# Editing a nanobody against an ArnR1-like winged helix protein

The target was an ArnR1-like winged helix-turn-helix domain-containing protein from unclassified Candidatus Bathyarchaeota, possibly just one domain of it.

Target sequence: MIEEKDPINSAVLVSKRSRLEIYLDVLQAIANGTSKATRIMYSANLSWKPLKETLTFLTEKGLIEVKKSRKSKRYYITPKGLRVLEYFKKLQEKIFSSS

Starting nanobody (VHH, 126 residues): EVQLVESGGGLVQAGDSLRLSCTASGRTSNIYIMAWFRQAPGKEREFVSVIRLEYGSTDYADSVRGRFSISADSAKNTVYLQMNSLKPEDTAVYYCAVLQSFLSLLVSREDRYNHWGQGTQVTVSS

Co-folded model of the target and the binder:
Amino acid sequence: MIEEKDPINSAVLVSKRSRLEIYLDVLQAIANGTSKATRIMYSANLSWKPLKETLTFLTEKGLIEVKKSRKSKRYYITPKGLRVLEYFKKLQEKIFSSS
Amino acid sequence: EVQLVESGGGLVQAGDSLRLSCTASGRTSNIYIMAWFRQAPGKEREFVSVIRLEYGSTDYADSVRGRFSISADSAKNTVYLQMNSLKPEDTAVYYCAVLQSFLSLLVSREDRYNHWGQGTQVTVSS
Repeated sequence: MIEEKDPINSAVLVSKRSRLEIYLDVLQAIANGTSKATRIMYSANLSWKPLKETLTFLTEKGLIEVKKSRKSKRYYITPKGLRVLEYFKKLQEKIFSSS
Repeated sequence: EVQLVESGGGLVQAGDSLRLSCTASGRTSNIYIMAWFRQAPGKEREFVSVIRLEYGSTDYADSVRGRFSISADSAKNTVYLQMNSLKPEDTAVYYCAVLQSFLSLLVSREDRYNHWGQGTQVTVSS
């Protein structure tokens, strides 16, 4: 179990996904067509609280949009969200490509 | 969930070659990184090689560069590790790992990976 009592656990905690990594994982899941929160939670390997915070943030920044019907919320990527994913994809390609 | 099955381990002599494979099944649609790690007796698990599936780029630990080659068959969700010019110090349990995260930085760190195979033993006798 990860607890704050142990120095070794503190070192392991430094290795968690950063907030940026979580945002991009959720954004990519939505870009792949996952529109319901419970499915996004599975795809991005998140519990409910960090997922809710991430969806709020991405919506506020205009990277995703929410569409509400009577009984459901669905999340969709925006053109701005697609551009953000493309920029990070290109950056990683330039850093890690051998050519 | 993702399941990983390694194969191809065995007992060989120094200078021989082996080819390991690892096949992912289950929820495979967002696998970005497949990697090999190894753990020798009494040592910590160490990075061996990684392939970034979307870009095709590869990287290797210095101790295996030039001798090992990683490749992938994305249609089969399978990664391969061709191990040439094997040495006794290559003796280890070899583990396959996957990363289902869009941002593929720090991929030589074992704590980045959230799904692991059970490992396959490679033993190189002198």

The site was mostly helical. One part included target L20, E21, L24, D25 and Q28, and another included L85, F88, K89, Q92, E93 and F96. The binder's CDR3 bridged them with F102 and L103, while L105 lay against target F96 and R112 paired with target E21. CDR2 covered the target from K89 to F96, and CDR1 reached target S43.

Numbering is sequential along each chain rather than following an antibody scheme, and all edits are in the binder. Every structure and binding change here was computed, with no measurement to confirm it.

## Candidate 1: I33A/S104V/V107T

Compared with the starting design, I33A/S104V/V107T was predicted to enhance affinity, and it became the running best. Position 104 in CDR3 kept its backbone hydrogen bond to target Q92, and the valine added nonpolar contact with target F96. Binder Q100 also gained a hydrogen bond to target N45. Positions 33 (CDR1) and 107 (CDR3) had no lasting contact before or after. Covering an aromatic ring with valine is a plausible benefit, but the three edits were not separated.

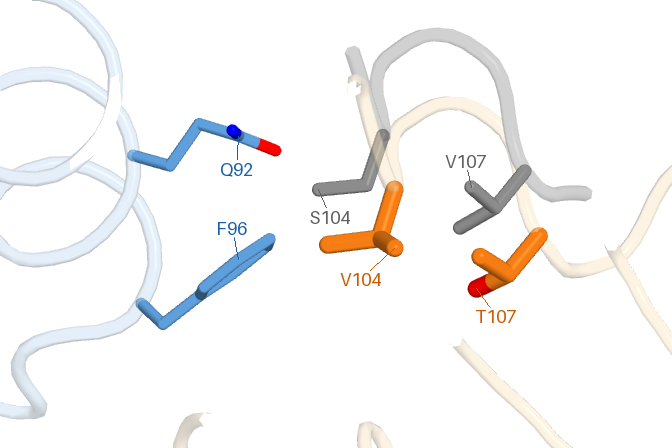
S104V and V107T with target Q92 and F96; close-ups show old side chains in gray, new ones in orange and target residues in blue. Dashes in these pictures mark polar contacts in a single prediction; a bond that most other predictions lack is treated as absent in the text.

## Candidate 2: S29Y/R52M/L103S

Due to S29Y/R52M/L103S, the predicted interaction was severely undermined, and the edits were dropped. No reliable binding arrangement emerged, so only the old contacts offer clues. Binder S29 in CDR1 had grazed target N32, R52 in CDR2 had rested on target F96, and L103 had sat against target L24 and Q92. Serine would leave much of that leucine's space empty, making it a reasonable suspect, though not the only one.

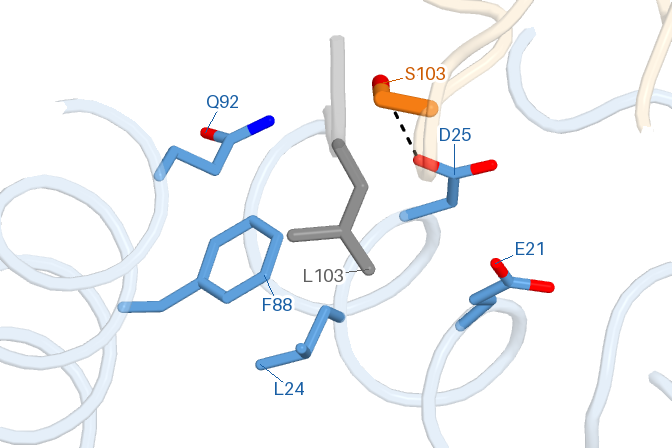
L103S with target E21, L24, D25, F88 and Q92.

## Candidate 3: Y55D/F102Y/R112N

With Y55D/F102Y/R112N, predicted binding weakened sharply and the model could not place the binder with confidence. The running best stayed. Binder Y55 in CDR2 had hydrogen-bonded to target Q92 and covered E93 and F96, so aspartate would remove a ring and put negative charge near a glutamate. F102 had nestled among target L24, Q28, L85, F88 and K89, where an extra hydroxyl might not fit. Asparagine at 112 could not preserve the salt bridge to target E21. Any of these could have contributed.

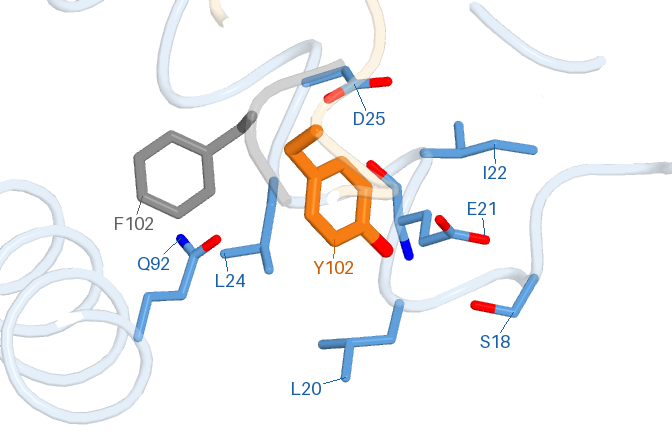
F102Y, laid onto the earlier design's pose, with target L20, E21, L24, D25 and Q92 among the residues drawn.

## Candidate 4: R52H/S101R/R109P

Applied to this binder, R52H/S101R/R109P was predicted to be highly detrimental, and it was set aside without a trustworthy complex. Binder R52 had contacted target F96, and the small S101 in CDR3 had hydrogen-bonded to target D25. Arginine complements that acid in charge but may have been too bulky. R109, also in CDR3, had no regular target contact, although proline could have distorted the loop.

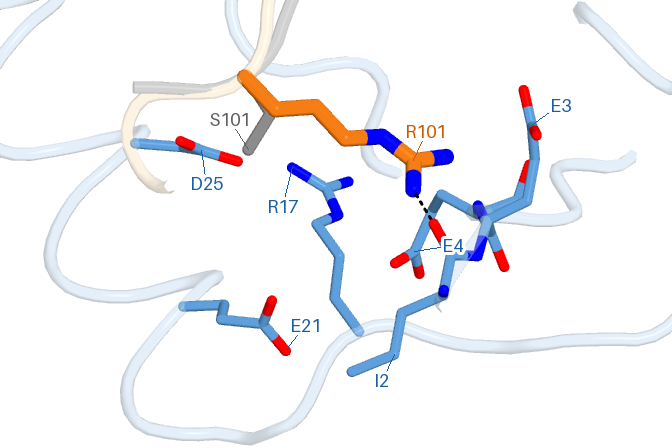
S101R with target R17, E21 and D25 among the residues drawn.

## Candidate 5: S101T/L103Q

S101T/L103Q, compared with the running best, was predicted to reduce affinity greatly and was not kept. The binding mode became uncertain. Threonine retains the hydroxyl that binder S101 had offered target D25, but adds a branch beside the backbone. Glutamine puts a polar amide where L103 had met target L24 and Q92. Either crowding or lost hydrophobic contact could account for the result.

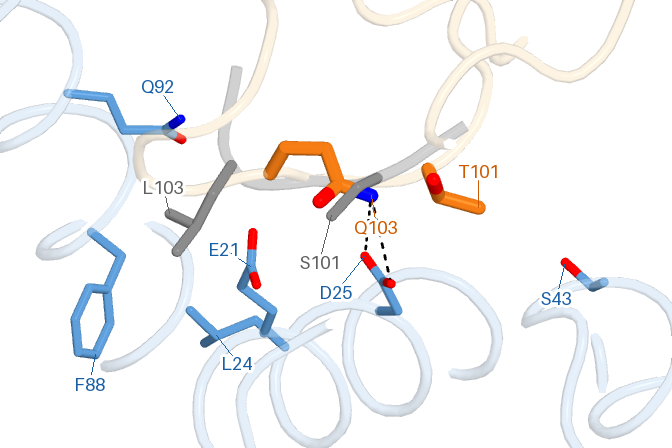
L103Q and S101T with target E21, L24, D25, S43, F88 and Q92.

## Candidate 6: Y32N/E54D/E110R

Under Y32N/E54D/E110R, the predicted interaction was essentially undisturbed, leaving the running best in place. The shorter acid at CDR2 position 54 still formed a salt bridge with target K89, though it no longer packed against it. Binder position 32 in CDR1 lost its contact with target Q28, and CDR3 position 110 stayed clear of the target. The hydrogen bonds from binder N30 and Q100 to target S43 and N45 also disappeared. These peripheral contacts seemed dispensable, at least in this combination.

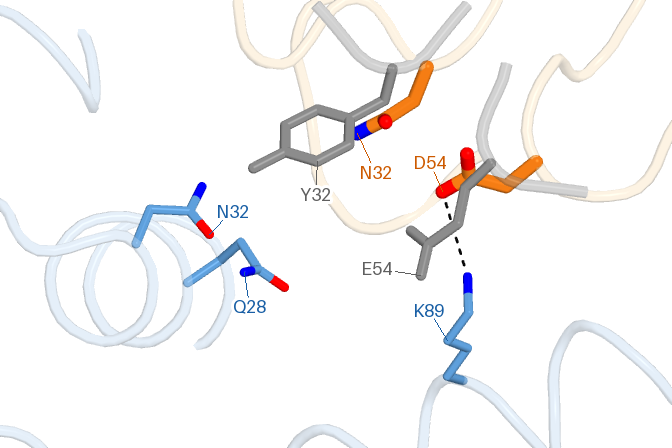
E54D and Y32N with target Q28, N32 and K89.

## Candidate 7: Y55F

With Y55F, predicted binding improved, and this candidate took over as the running best. Removing the hydroxyl cost the hydrogen bond to target Q92, but the ring still lay against Q92, E93 and F96. Binder R27 in CDR1 also gained a hydrogen bond to the backbone of target Y42. The ring's packing apparently mattered more than its hydroxyl, perhaps because a partly buried polar group does not always repay the cost of shedding water.

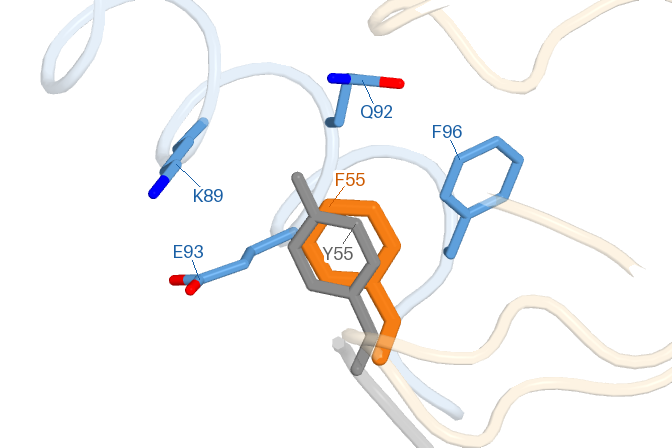
Y55F with target K89, Q92, E93 and F96.

## Candidate 8: S57I/L106G

Applied next, S57I/L106G was predicted to be beneficial for binding, and both edits were carried forward. Serine at CDR2 position 57 had only brushed target F96, whereas isoleucine reached across E93, F96 and S97, giving the aromatic ring a larger nonpolar partner. CDR3 position 106 had no persistent contact as leucine or glycine.

Elsewhere, binder L103 gained contact with target L20. The gain came despite the loss of binder R27's hydrogen bond to target Y42, E54's salt bridge to target K89 and F55's packing on target Q92.

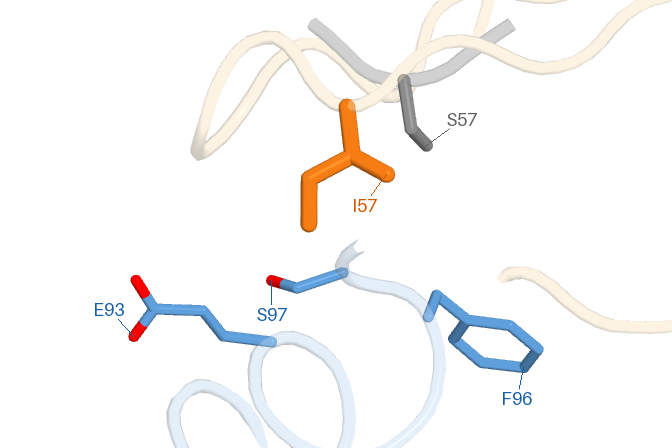
S57I with target E93, F96 and S97.

## Candidate 9: I57S

I57S, compared with the running best, was predicted to reduce affinity, so isoleucine stayed. Serine touched target F96 but not E93 or S97, and binder L103 lost target L20. Binder E54's salt bridge, F55's contact with target Q92 and S101's hydrogen bond to target D25 all returned, yet did not compensate. Because G106 was retained, this reversal isolated a benefit of I57, most likely its broader hydrophobic coverage.

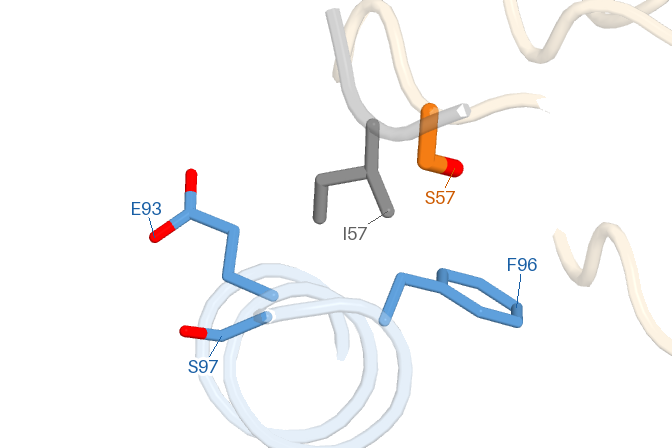
I57S with target E93, F96 and S97.

## Candidate 10: N30Q/I57D/F102I

Due to N30Q/I57D/F102I, the modelled interaction was badly undermined, and the candidate was discarded with no convincing placement. Binder N30 in CDR1 had hydrogen-bonded to the backbone of target S43, a geometry the longer glutamine might miss. Aspartate at 57 would replace useful packing with negative charge near target E93. Isoleucine at 102 stays hydrophobic but lacks the ring that had reached target L85 and F88. Their separate costs remained unknown.

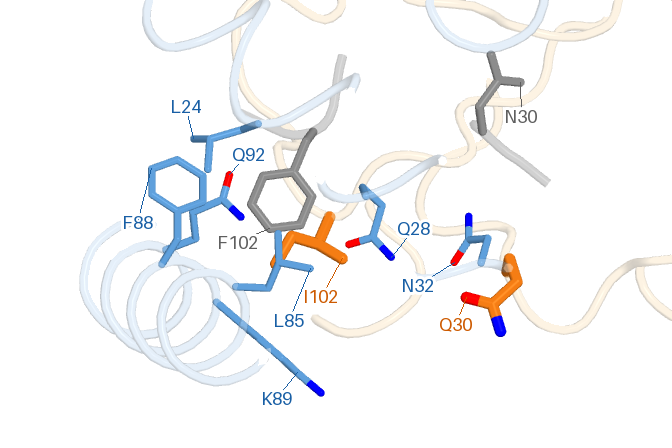
F102I and N30Q with target L24, Q28, N32, L85, F88, K89 and Q92.

## Candidate 11: F102D/L103R/R109D

With F102D/L103R/R109D, predicted binding fell steeply, no dependable complex formed, and the running best was retained. Binder F102 and L103 had together covered target L20, L24, L85 and F88. Placing charges against so much nonpolar surface was probably costly, even with target E21 near position 103. Binder R109 had only skimmed target S15.

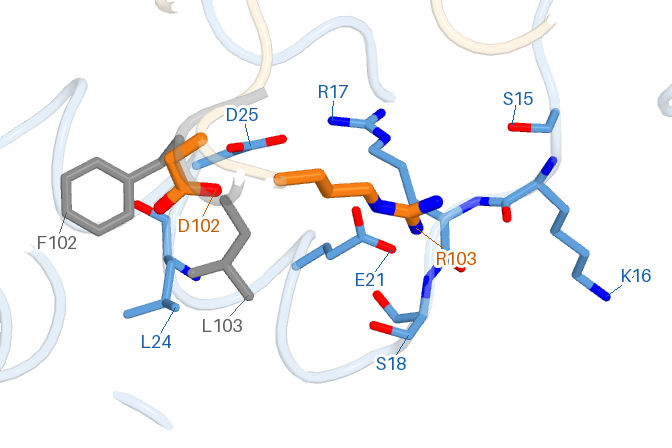
F102D and L103R, laid onto the earlier design's pose, with target E21, L24 and D25 among the residues drawn.

## Candidate 12: L105T/Y113N

Applied to the running best, L105T/Y113N was predicted to be strongly detrimental and was rejected. The binder's position was again unresolved. L105 had pressed against target F96, which a smaller, more polar threonine would likely cover less well. Y113 in CDR3 had no stable target contact, so any effect there was presumably indirect.

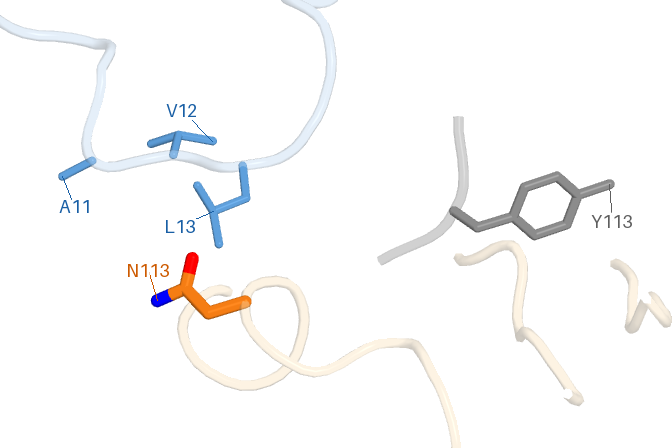
Y113N, laid onto the earlier design's pose, with target A11, V12 and L13.

## Candidate 13: Y113F

Y113F, compared with the running best, was predicted to reduce affinity drastically, so tyrosine was kept. Removing just this hydroxyl left no credible binding arrangement, which the target contacts did not explain. It may help hold CDR3 in shape within the nanobody. The result also meant that the previous candidate's loss could not simply be blamed on L105T.

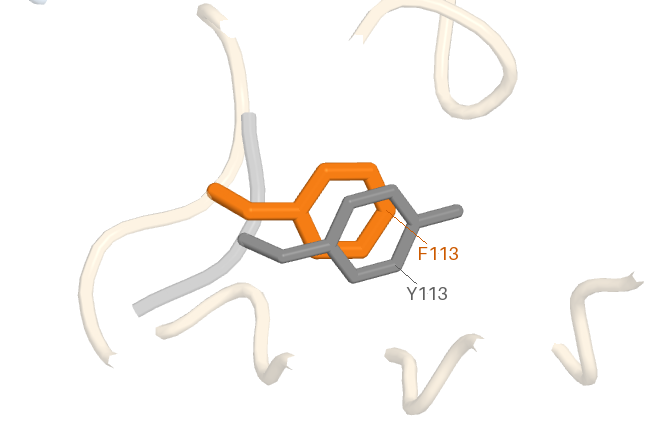
Y113F, with no target residue close enough to be drawn.

## Candidate 14: V104N

Due to V104N, the predicted interaction was undermined, and valine remained. Both residues made the same backbone hydrogen bond to target Q92, and valine was no longer consistently packed on target F96 in the running best. The contacts therefore gave no direct explanation. A compact, branched side chain may support the local loop shape better than asparagine.

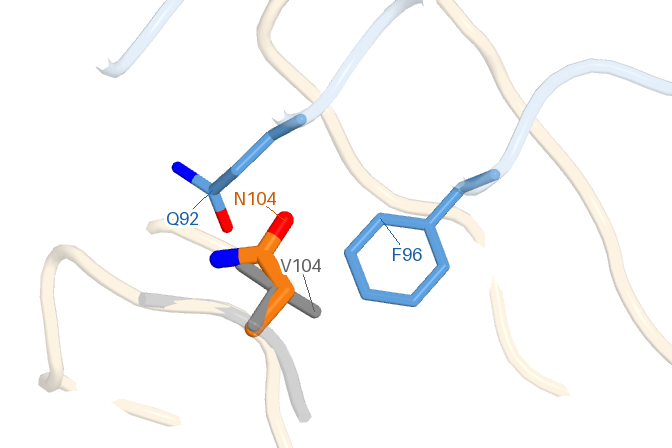
V104N with target Q92 and F96.

## Candidate 15: S101H/V104L

With S101H/V104L, predicted binding weakened dramatically, and neither edit was adopted. The model found no well-defined complex. Binder S101 had lightly touched target E21 and D25, while V104 had bonded to target Q92 through its backbone. Both replacements add bulk around the F102 and L103 pair and might have kept it from seating.

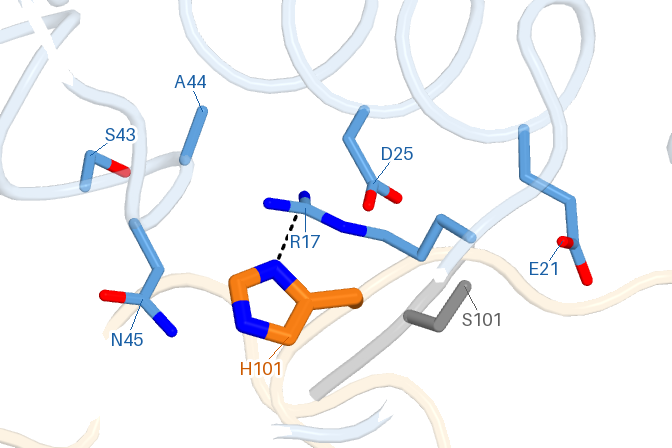
S101H with target R17, E21, D25, S43, A44 and N45.

## Candidate 16: R27G/R112K/Y113D

Applied to this binder, R27G/R112K/Y113D was predicted to be very harmful to binding, and it was dropped with its placement uncertain. Glycine removed the side chain that had leaned on target Y42. Lysine kept the positive charge that had paired with target E21, though with a different geometry. Since Y113F alone had been so damaging, losing that tyrosine might have been enough.

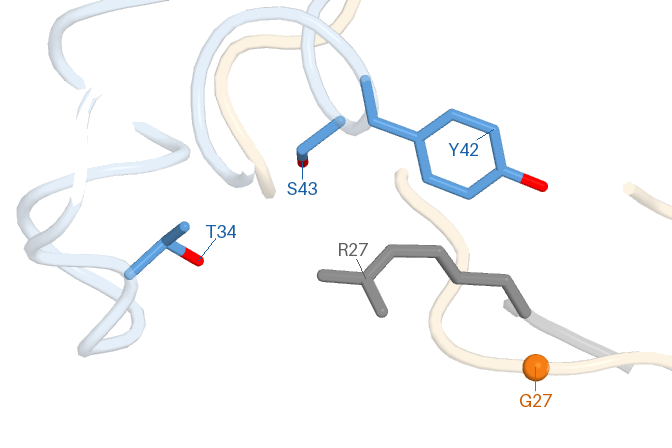
R27G, laid onto the earlier design's pose, with target T34, Y42 and S43.

## Candidate 17: Y32W/F55Y/F102I

Y32W/F55Y/F102I, compared with the running best, was predicted to reduce affinity by a large margin and was not carried forward. Here the new contacts could be examined. Binder W32 touched target K89 as well as Q28, and Y55 added a hydrogen bond to the K89 backbone. Binder S101 bonded to target D25, and V104 met target F96.

However, I102 kept its backbone hydrogen bonds but traded target L85 for D25, while L103 shifted to target F88 and lost L20, L24 and Q92. Disturbed central packing plausibly outweighed the additions, although F55Y also undid an earlier favorable edit.

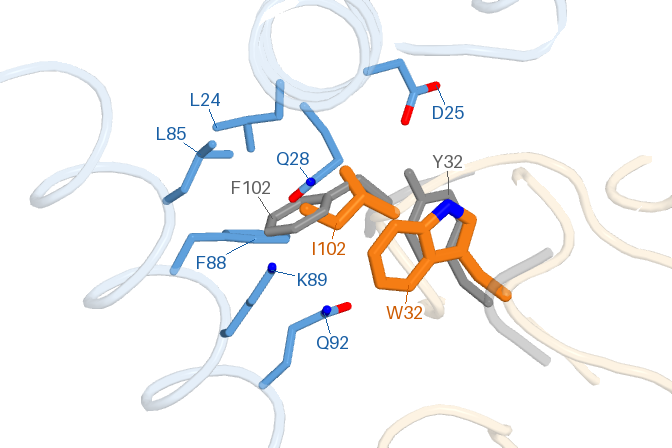
F102I and Y32W with target L24, D25, Q28, L85, F88, K89 and Q92.

## The overall best design

Candidate 8 was the overall best, carrying I33A/Y55F/S57I/S104V/L106G/V107T. It was predicted to bind far better than the starting nanobody, with a confidently modelled interface.

Final sequence: EVQLVESGGGLVQAGDSLRLSCTASGRTSNIYAMAWFRQAPGKEREFVSVIRLEFGITDYADSVRGRFSISADSAKNTVYLQMNSLKPEDTAVYYCAVLQSFLVLGTSREDRYNHWGQGTQVTVSS

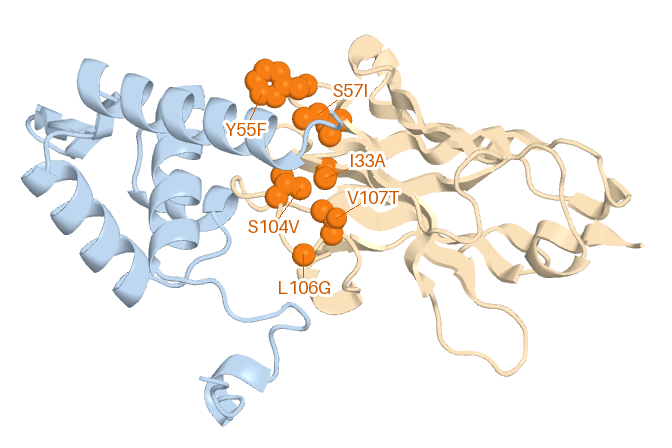
The whole final complex, with the target in pale blue, the binder in pale orange and side chains that differ from the start as orange spheres.

## What this target wants from a binder

The predictions favored a hydrophobic CDR3 center, with binder F102 against target L24, L85 and F88, and L103 against target L20 and L24. Backbone hydrogen bonds from positions 102 and 104 tied this segment to target D25 and Q92. Every candidate that changed 102 or 103 fared far worse, although neither was edited alone.

Along target K89 to S97, the predictions favored nonpolar coverage. Phenylalanine beat tyrosine at binder position 55 and isoleucine beat serine at 57, each as a single edit, while R52 and L105 also covered target F96. Valine was preferred to asparagine at 104. Binder R112 supplied a positive partner for target E21, whereas E54's salt bridge and the N30 and Q100 hydrogen bonds appeared less essential.

The modelled results argued against polar or charged replacements at 102 and 103 and, more tentatively, against anything larger than serine at 101. They also argued against changing Y113, which mattered even without a steady contact with the target.